Client: How does a small helical binder fit a surface where lysines and arginines sit beside exposed hydrophobic side chains? My target is sortase: MKISIPNLLYHGSDVIVEKPDIHAGKPRHDFGKGFYLTTDINQAAKWSKHKIKINSSKLKQNPYNILISKYVFDTNQFYSLRVKIFDHVSEDWLNYIIKNRKNIDFALNTDYDLVIGPVVDGANSWEALALYSNGTISFEKAISRLKPENLTDQWAFKTQNSINCLKYGGVFYEEK

The starting minibinder has 80 residues: LILKSFNLKGIKEMLKELKKLYKIAKKLPLEELKNIIMTIDDAIEIAGWKEEPETPEIIKQSQKYYDLFTKVYNKKKAAQ

Modelled complex:
């Protein structure tokens, strides 16, 4: 995956998020605690469908199939941020994800304002990560299950400094 | 589907099961509780990606177990 600095980023969720809050979600994510965006609106749609499904047991029926918040990213401020970039599928990237998912104290760290890298989604991907992390399969077997040629990007905004680079740009939705 | 019967009976059975699990959870060490919580969290995420008709009920029940073990964990951690 080749990283460029985009103008538009998307957040897929079960709600519209006008004001991002890095403290609102669970800390156990691929790059730790943060506000997660993607450059791919279809990836944001997948996140939205997933979040709506998971949270349907806690709330009354959600009237939407897809809810996506849009943001304009201030690219002039990018170079003032502490950024970590995984520009391709690698063992360092996979181990970083595993560490954030298994170690809550590490997931809470703010060594970086922003972490960027490939997405790991789907039931098969989560199972491959579990098998890799407990030593059952090698890195090469885990990567083959992740199908790296199809991966999109995720941007974890981990600090208020990085959040301040975002300007709310509206919503995209699909009703049920 | 009998919504009236399901709601009343389902709630009573769930409360009995949760009470039994709570007693078990209180006896567990913090590290084991932490591992159980993470396992339930992973199971919810995996279920959320699956396209199966039983998935919504599995997620609902798993969320209740997650909340129960998290409550016990937080209470025991605060007592240290």
């Amino acid at each position: 995956m080749k990283i460029s600095i985009p103008n538009l980023l998307y957040h897929g969720s079960d709600v519209i998020v006008e004001k991002p809050d890095i403290h609102a979600g669970k800390p156990r994510h691929d790059f730790g605690k943060g506000f997660y965006l993607t450059t791919d609106i279809n990836q944001a749609a997948k996140w939205s469908k997933h979040k709506i499904k998971i949270n349907s047991s806690k709330l009354k029926q959600n009237p939407y199939n897809i809810l996506i918040s849009k943001y304009v990213f201030d690219t002039n401020q990018f170079y003032s941020l502490r950024v970590k970039i995984f520009d391709h599928v690698s063992e360092d990237w996979l181990n970083y994800i595993i560490k954030n998912r298994k170690n809550i104290d590490f997931a809470l760290n703010t060594d970086y304002d922003l972490v960027i890298g490939p997405v790991v989604d789907g039931a098969n991907s989560w199972e491959a990560l579990a098998l890799y992390s407990n030593g059952t399969i090698s890195f090469e077997k885990a990567i083959s299950r992740l199908k790296p040629e199809n991966l999109t990007d995720q941007w974890a905004f981990k600090t208020q400094n990085s959040i301040n680079c975002l300007k709310y740009g509206g919503v995209f939705y699909e009703e049920k | 589907l009998i919504l009236k019967s399901f709601n009343l009976k389902g709630i009573k059975e769930m409360l009995k099961e949760l009470k039994k699990l709570y007693k078990i959870a209180k006896k567990l060490p913090l590290e084991e509780l932490k591992n159980i919580i993470m396992t339930i969290d992973d199971a919810i995420e995996i279920a959320g990606w699956k396209e199966e008709p039983e998935t919504p009920e599995i997620i609902k029940q798993s969320q209740k177990y997650y909340d129960l073990f998290t409550k016990v964990y937080n209470k025991k951690k605060a007592a240290q």

Consultant: It has to balance charge against packing. Every structure here is computed, and every verdict on binding is a prediction rather than a measurement. Edited residues are always the binder's, and the partners they touch are the target's.

Client: The first step makes D42F and W49Y in helix 2. Asp42 pairs with Arg28 and touches Trp126; Trp49 lies against His50, Asp121, Gly122 and Ala123.

Consultant: This ranks far higher and becomes the template, the design that receives further edits. The pose shifts. Phe42 meets Trp126, Leu129, Ala130 and Ser133, Tyr49 hydrogen-bonds to Asp121 and the Gly122 backbone, and binder Phe6 joins the interface. Covering hydrophobic surface probably helps, though neither edit can be credited alone.

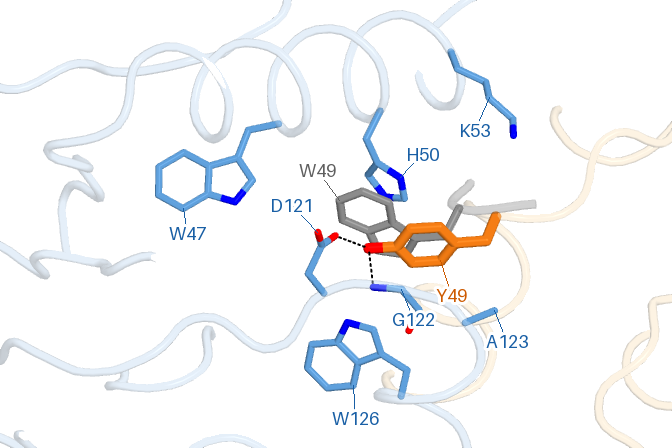
W49Y near target Asp121, Gly122 and Trp126, with the old side chain gray, the new one orange and target residues blue. Only one of the repeated predictions is pictured each time, with dashes for its possible hydrogen bonds; the description keeps to bonds found in a majority of the models.

Client: What about Y49E? Besides its hydrogen bonds, Tyr49 rests on Gly122, Ala123 and Trp126.

Consultant: Predicted binding is greatly reduced, and no reliable pose emerges. Losing the ring and bringing an acid near target Asp121 are both plausible costs.

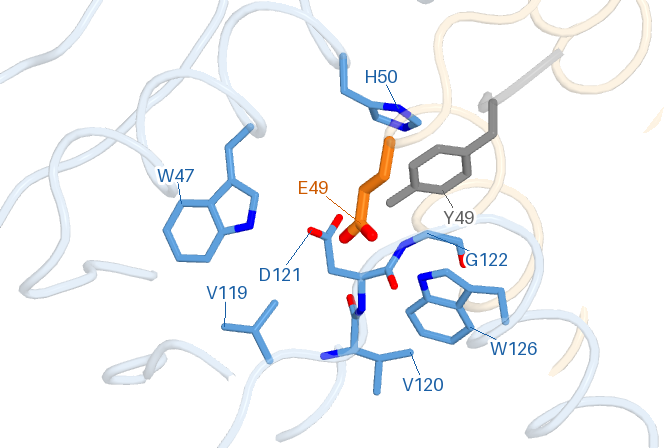
Y49E, overlaid on the template's pose, near target His50, Asp121 and Trp126.

Client: And K34E, where Lys34 of helix 2 touches Lys102?

Consultant: Predicted binding is essentially unchanged, so the template stays. Glu34 still touches Lys102, without a salt bridge. Small gains elsewhere may be offset by binder Phe6 losing its contacts.

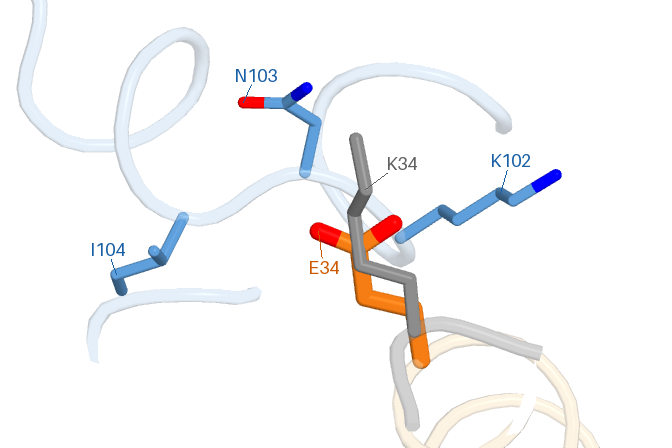
K34E beside target Lys102, Asn103 and Ile104.

Client: K34Y puts a ring at that same Lys102 contact.

Consultant: It ranks far lower. Tyr34 reaches Lys102 and Ile104, but binder Glu31, Asn35 and Met38 all lose hold of Lys102, suggesting that the ring disrupts their arrangement.

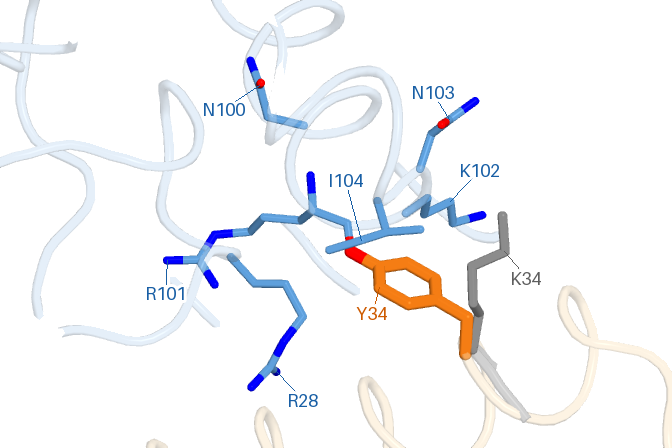
K34Y near target Lys102 and Ile104, with the old binder overlaid on the new pose.

Client: How do E31Q and D41E fare in helix 2? Glu31 forms a salt bridge with Lys102, and Asp41 with Lys26, Arg28 and Arg101.

Consultant: The calculation strongly disfavors them and cannot place the binder with confidence. One edit removes a charge and the other lengthens an acid; either could upset those pairings.

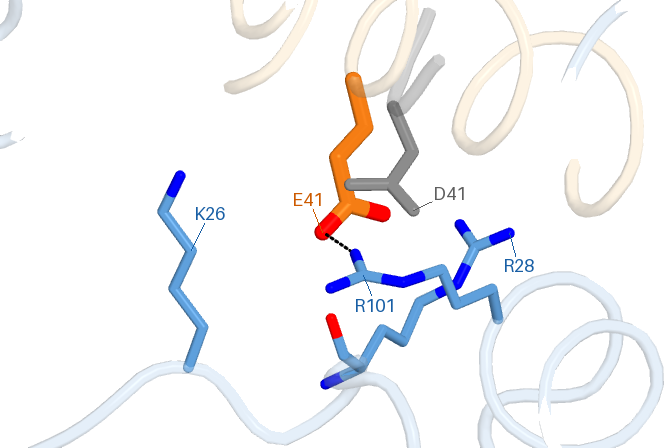
D41E among target Lys26, Arg28 and Arg101.

Client: Take M38N with E45Q, on the same helix. Met38 touches Lys102 and Ser133, while Glu45 pairs with Arg101 and leans on Trp126.

Consultant: The pair ranks far lower, again with an uncertain pose. Lost nonpolar packing, lost charge or both may be responsible.

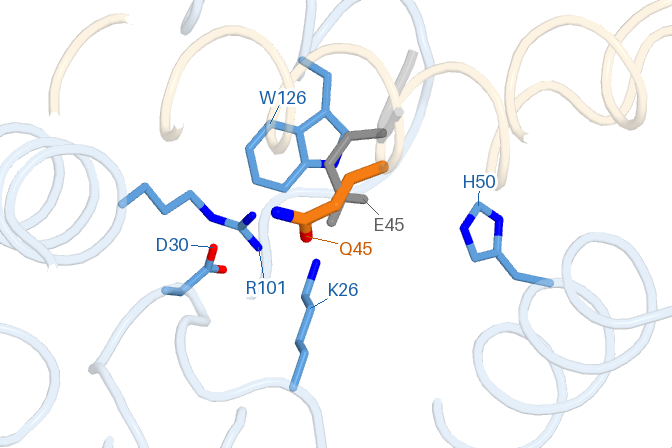
E45Q, overlaid on the template's pose, near target His50, Arg101 and Trp126.

Client: What of G10N and Y49F? Gly10 in helix 1 has no lasting partner, and Tyr49 hydrogen-bonds to Asp121 and Gly122.

Consultant: Predicted binding is improved, and both edits enter the template. Asn10 has no lasting partner either. Phe49 gives up the hydrogen bonds and nestles against His50, Gly122, Ala123 and Trp126. Near the binder's N-terminus, Ile2 now touches Asn134, while Leu3 and Phe6 make backbone hydrogen bonds to Asn134 and Glu127 respectively. A plain ring may fit better, though Asn10 could contribute indirectly.

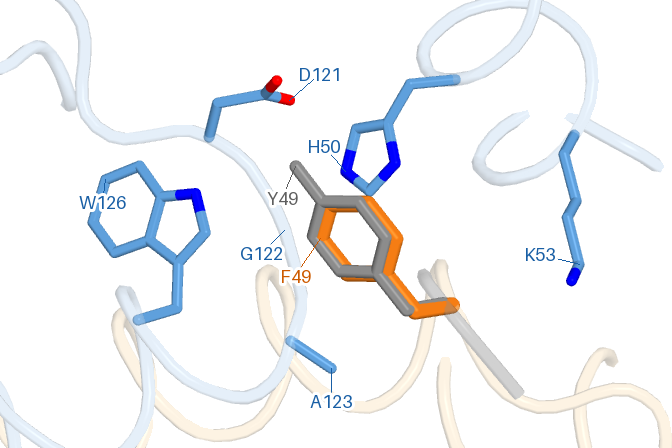
Y49F near target His50, Asp121 and Trp126.

Client: Suppose K34E is made on this template, where Lys34 still touches Lys102.

Consultant: Here it ranks higher and is carried forward. Glu34 keeps the same partner, so the contacts don't explain the gain. An acid may suit the positive surroundings, but its earlier neutral result suggests that the benefit depends on the rest of the binder.

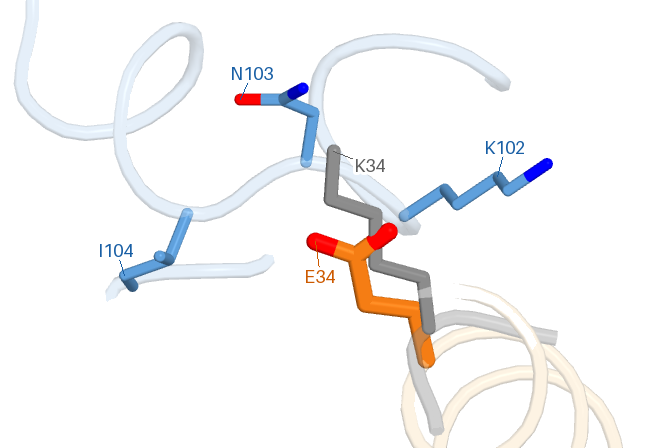
K34E next to target Lys102 and Ile104.

Client: Then E45Q with F49Y? Glu45 touches Trp126 and has a backbone hydrogen bond to His50; Phe49 contacts both, plus Gly122 and Ala123.

Consultant: They are predicted to destabilize the complex greatly. Gln45 hydrogen-bonds to His50 and Tyr49 regains its hydrogen bonds, but the recently gained N-terminal contacts vanish. Added hydrogen bonds apparently fail to make up for what is lost.

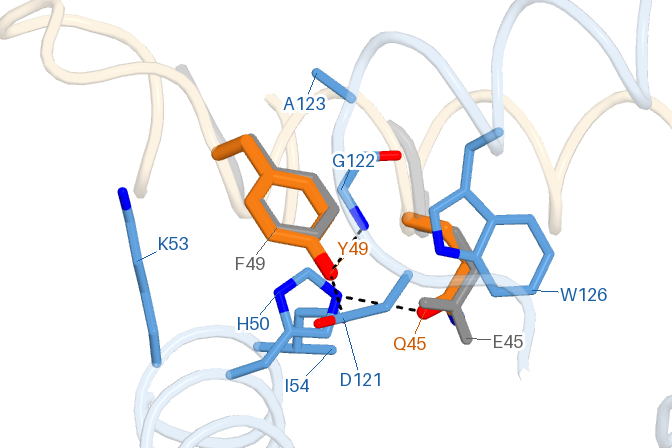
F49Y and E45Q near target His50, Asp121 and Trp126.

Client: Consider E45S and Y73D. Glu45 meets His50 and Trp126, and Tyr73 in helix 3 rests on Ile104.

Consultant: This step ranks far lower. Ser45 keeps only Trp126, Asp73 sits near Asp105, and the same N-terminal contacts go. Repulsion between the aspartates may add to the cost of removing Glu45.

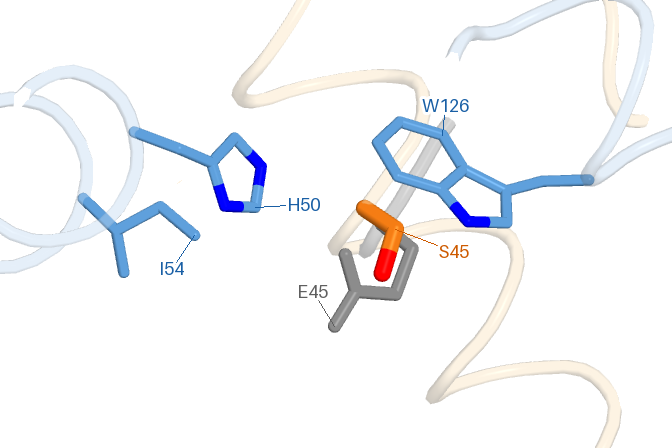
E45S near target His50, Ile54 and Trp126.

Client: What happens with K4W and I46R? Lys4, in the N-terminal loop, grazes Leu131 and Thr136; Ile46 in helix 2 lies on Trp126 and Glu127.

Consultant: Predicted binding is sharply reduced. Trp4 finds no steady partner. Arg46 forms a salt bridge with Glu127 and touches Ala123, but leaves Trp126, and the N-terminus loosens again. The ion pair may be a poor trade for hydrophobic packing.

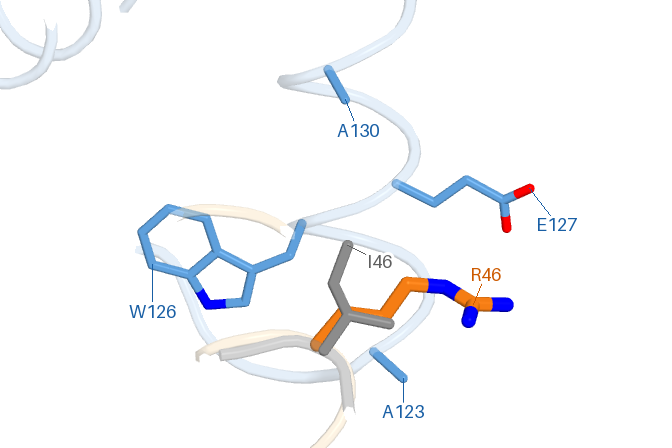
I46R near target Ala123, Trp126 and Glu127.

Client: And K4L with F49W, replacing that lightly engaged lysine and the ring against His50 and Trp126?

Consultant: These are strongly disfavored. Leu4 makes no lasting contact, and Trp49 lies on Asp121, Gly122 and Ala123, away from His50 and Trp126. The N-terminus loses contacts too. The larger ring may fit poorly, although its effect isn't isolated.

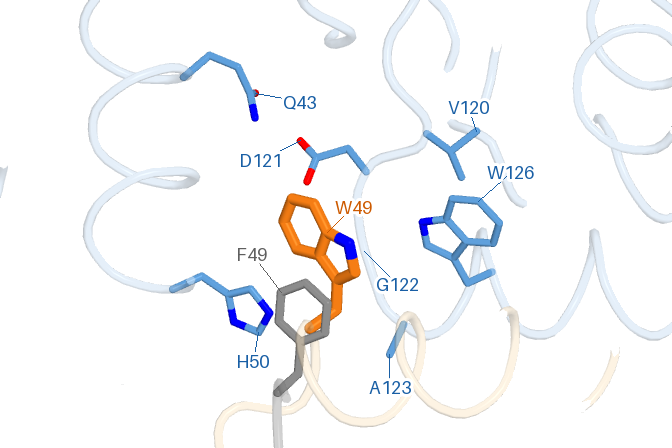
F49W near target His50, Asp121 and Trp126.

Client: Another step pairs E45Q, at the His50 and Trp126 contact, with K75E. Lys75 in helix 3 has no regular partner.

Consultant: It ranks far below the template. Gln45 keeps Trp126 but loses His50, Glu75 stays unengaged, and the N-terminal hydrogen bonds disappear. Binder Asp67 gains a salt bridge with Lys26, yet the results so far point toward a need for negative charge at position 45.

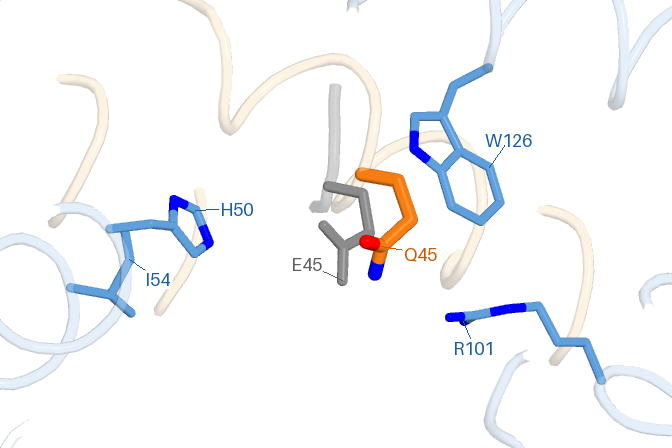
E45Q near target His50, Arg101 and Trp126.

Client: How about I46H and I59A? Ile46 touches Trp126 and Glu127, and Ile59 in helix 3 touches Ile54.

Consultant: A large destabilization is predicted. His46 reaches only Ala123, and Ala59 loses Ile54. Giving up hydrophobic packing at either site could account for it.

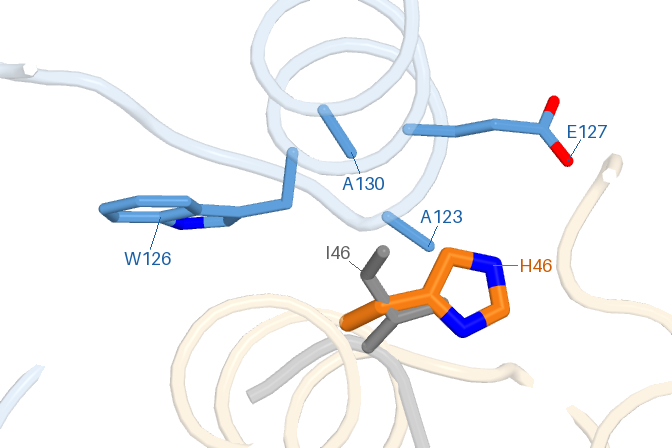
I46H near target Ala123, Trp126 and Glu127.

Client: S5I changes a loop serine that just brushes Glu127 and Leu131.

Consultant: That ranks lower. Ile5 holds on to nothing, and binder Ile2, Leu3 and Phe6 lose contacts. A branched side chain may alter the loop's shape.

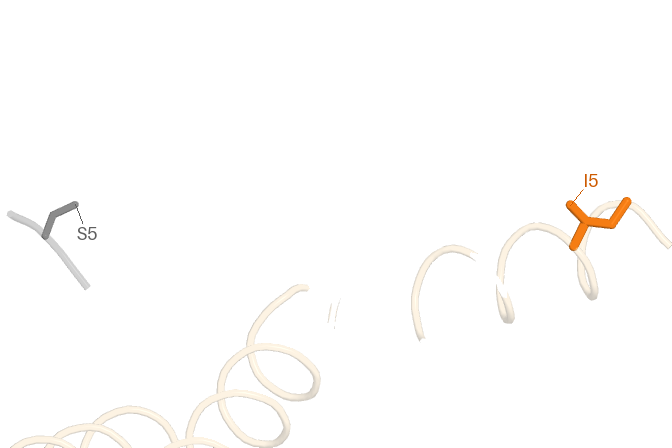
S5I, with the old binder overlaid on the new pose and no target residue close enough to draw.

Client: What does E45R do alone, replacing the acid beside His50 and Trp126?

Consultant: Predicted binding is much reduced, with no trustworthy pose. A positive charge near target Arg101 probably repels, consistent with the poor showing of the glutamine and serine variants, which also lack the acid.

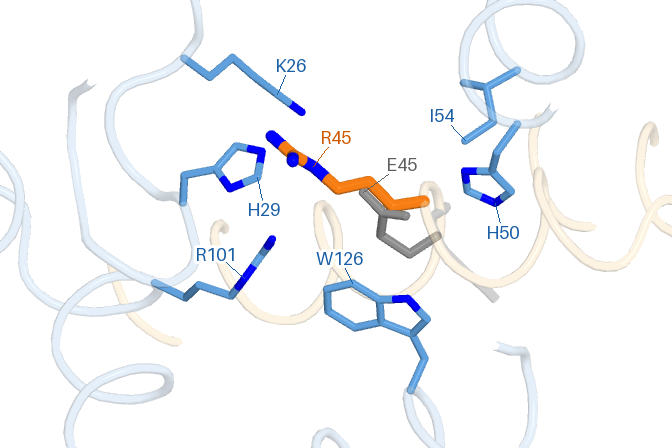
E45R, overlaid on the template's pose, near target His50, Arg101 and Trp126.

Client: And E34Y with I37D in helix 2? Glu34 touches Lys102, and Ile37 touches Arg28.

Consultant: The calculation disfavors them. Tyr34 spreads over Arg28, Arg101, Lys102 and Ile104, and Asp37 pairs with Lys26. But binder Glu31 and Asn35 lose Lys102, as with K34Y, so the ring is again a plausible cause.

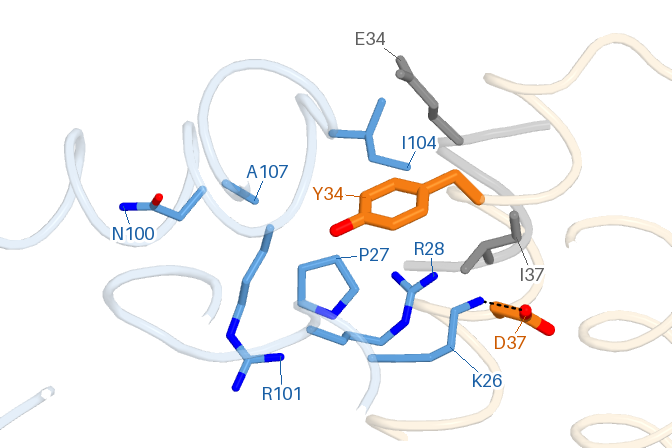
E34Y and I37D near target Lys26, Arg28, Arg101 and Ile104.

Client: Which design ranks highest overall?

Consultant: The template carrying G10N, K34E, D42F and W49F, which ranks far above the start and has a confidently predicted interface: LILKSFNLKNIKEMLKELKKLYKIAKKLPLEELENIIMTIDFAIEIAGFKEEPETPEIIKQSQKYYDLFTKVYNKKKAAQ

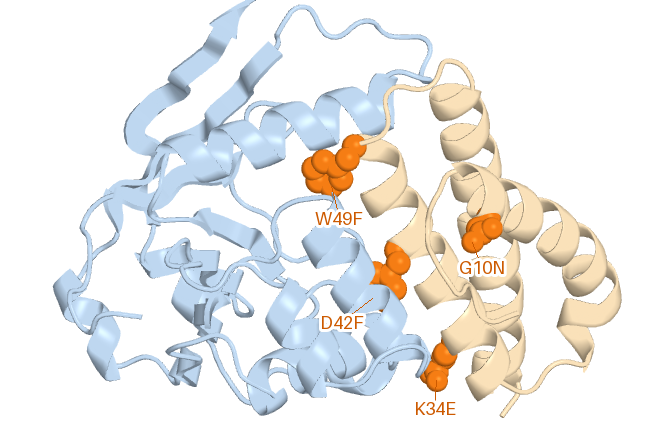
The whole final complex, with the target pale blue, the binder pale orange and side chains that differ from the start as orange spheres.

Client: So what does this target want from a binder?

Consultant: The predictions favor a helix 2 that combines nonpolar and acidic patches. Binder Phe42, Ile46 and Phe49 gather around target Trp126. Binder Glu31, Glu34, Asn35 and Met38 surround target Lys102, while binder Asp41 pairs with target Lys26 and Arg101, and position 45 is best left as glutamate. On the flanks, the binder's N-terminal loop lies along target Glu127 to Asn134, and binder Ile59 and Tyr73 cover target Ile54 and Ile104.

They disfavor tyrosine at binder position 34, glutamate at 49, arginine at 45 and isoleucine at 5. Paired edits also caution against polar replacements at 38, 46 and 73, and against tryptophan at 49. A new salt bridge or hydrogen bond is seldom favored when it costs established contacts.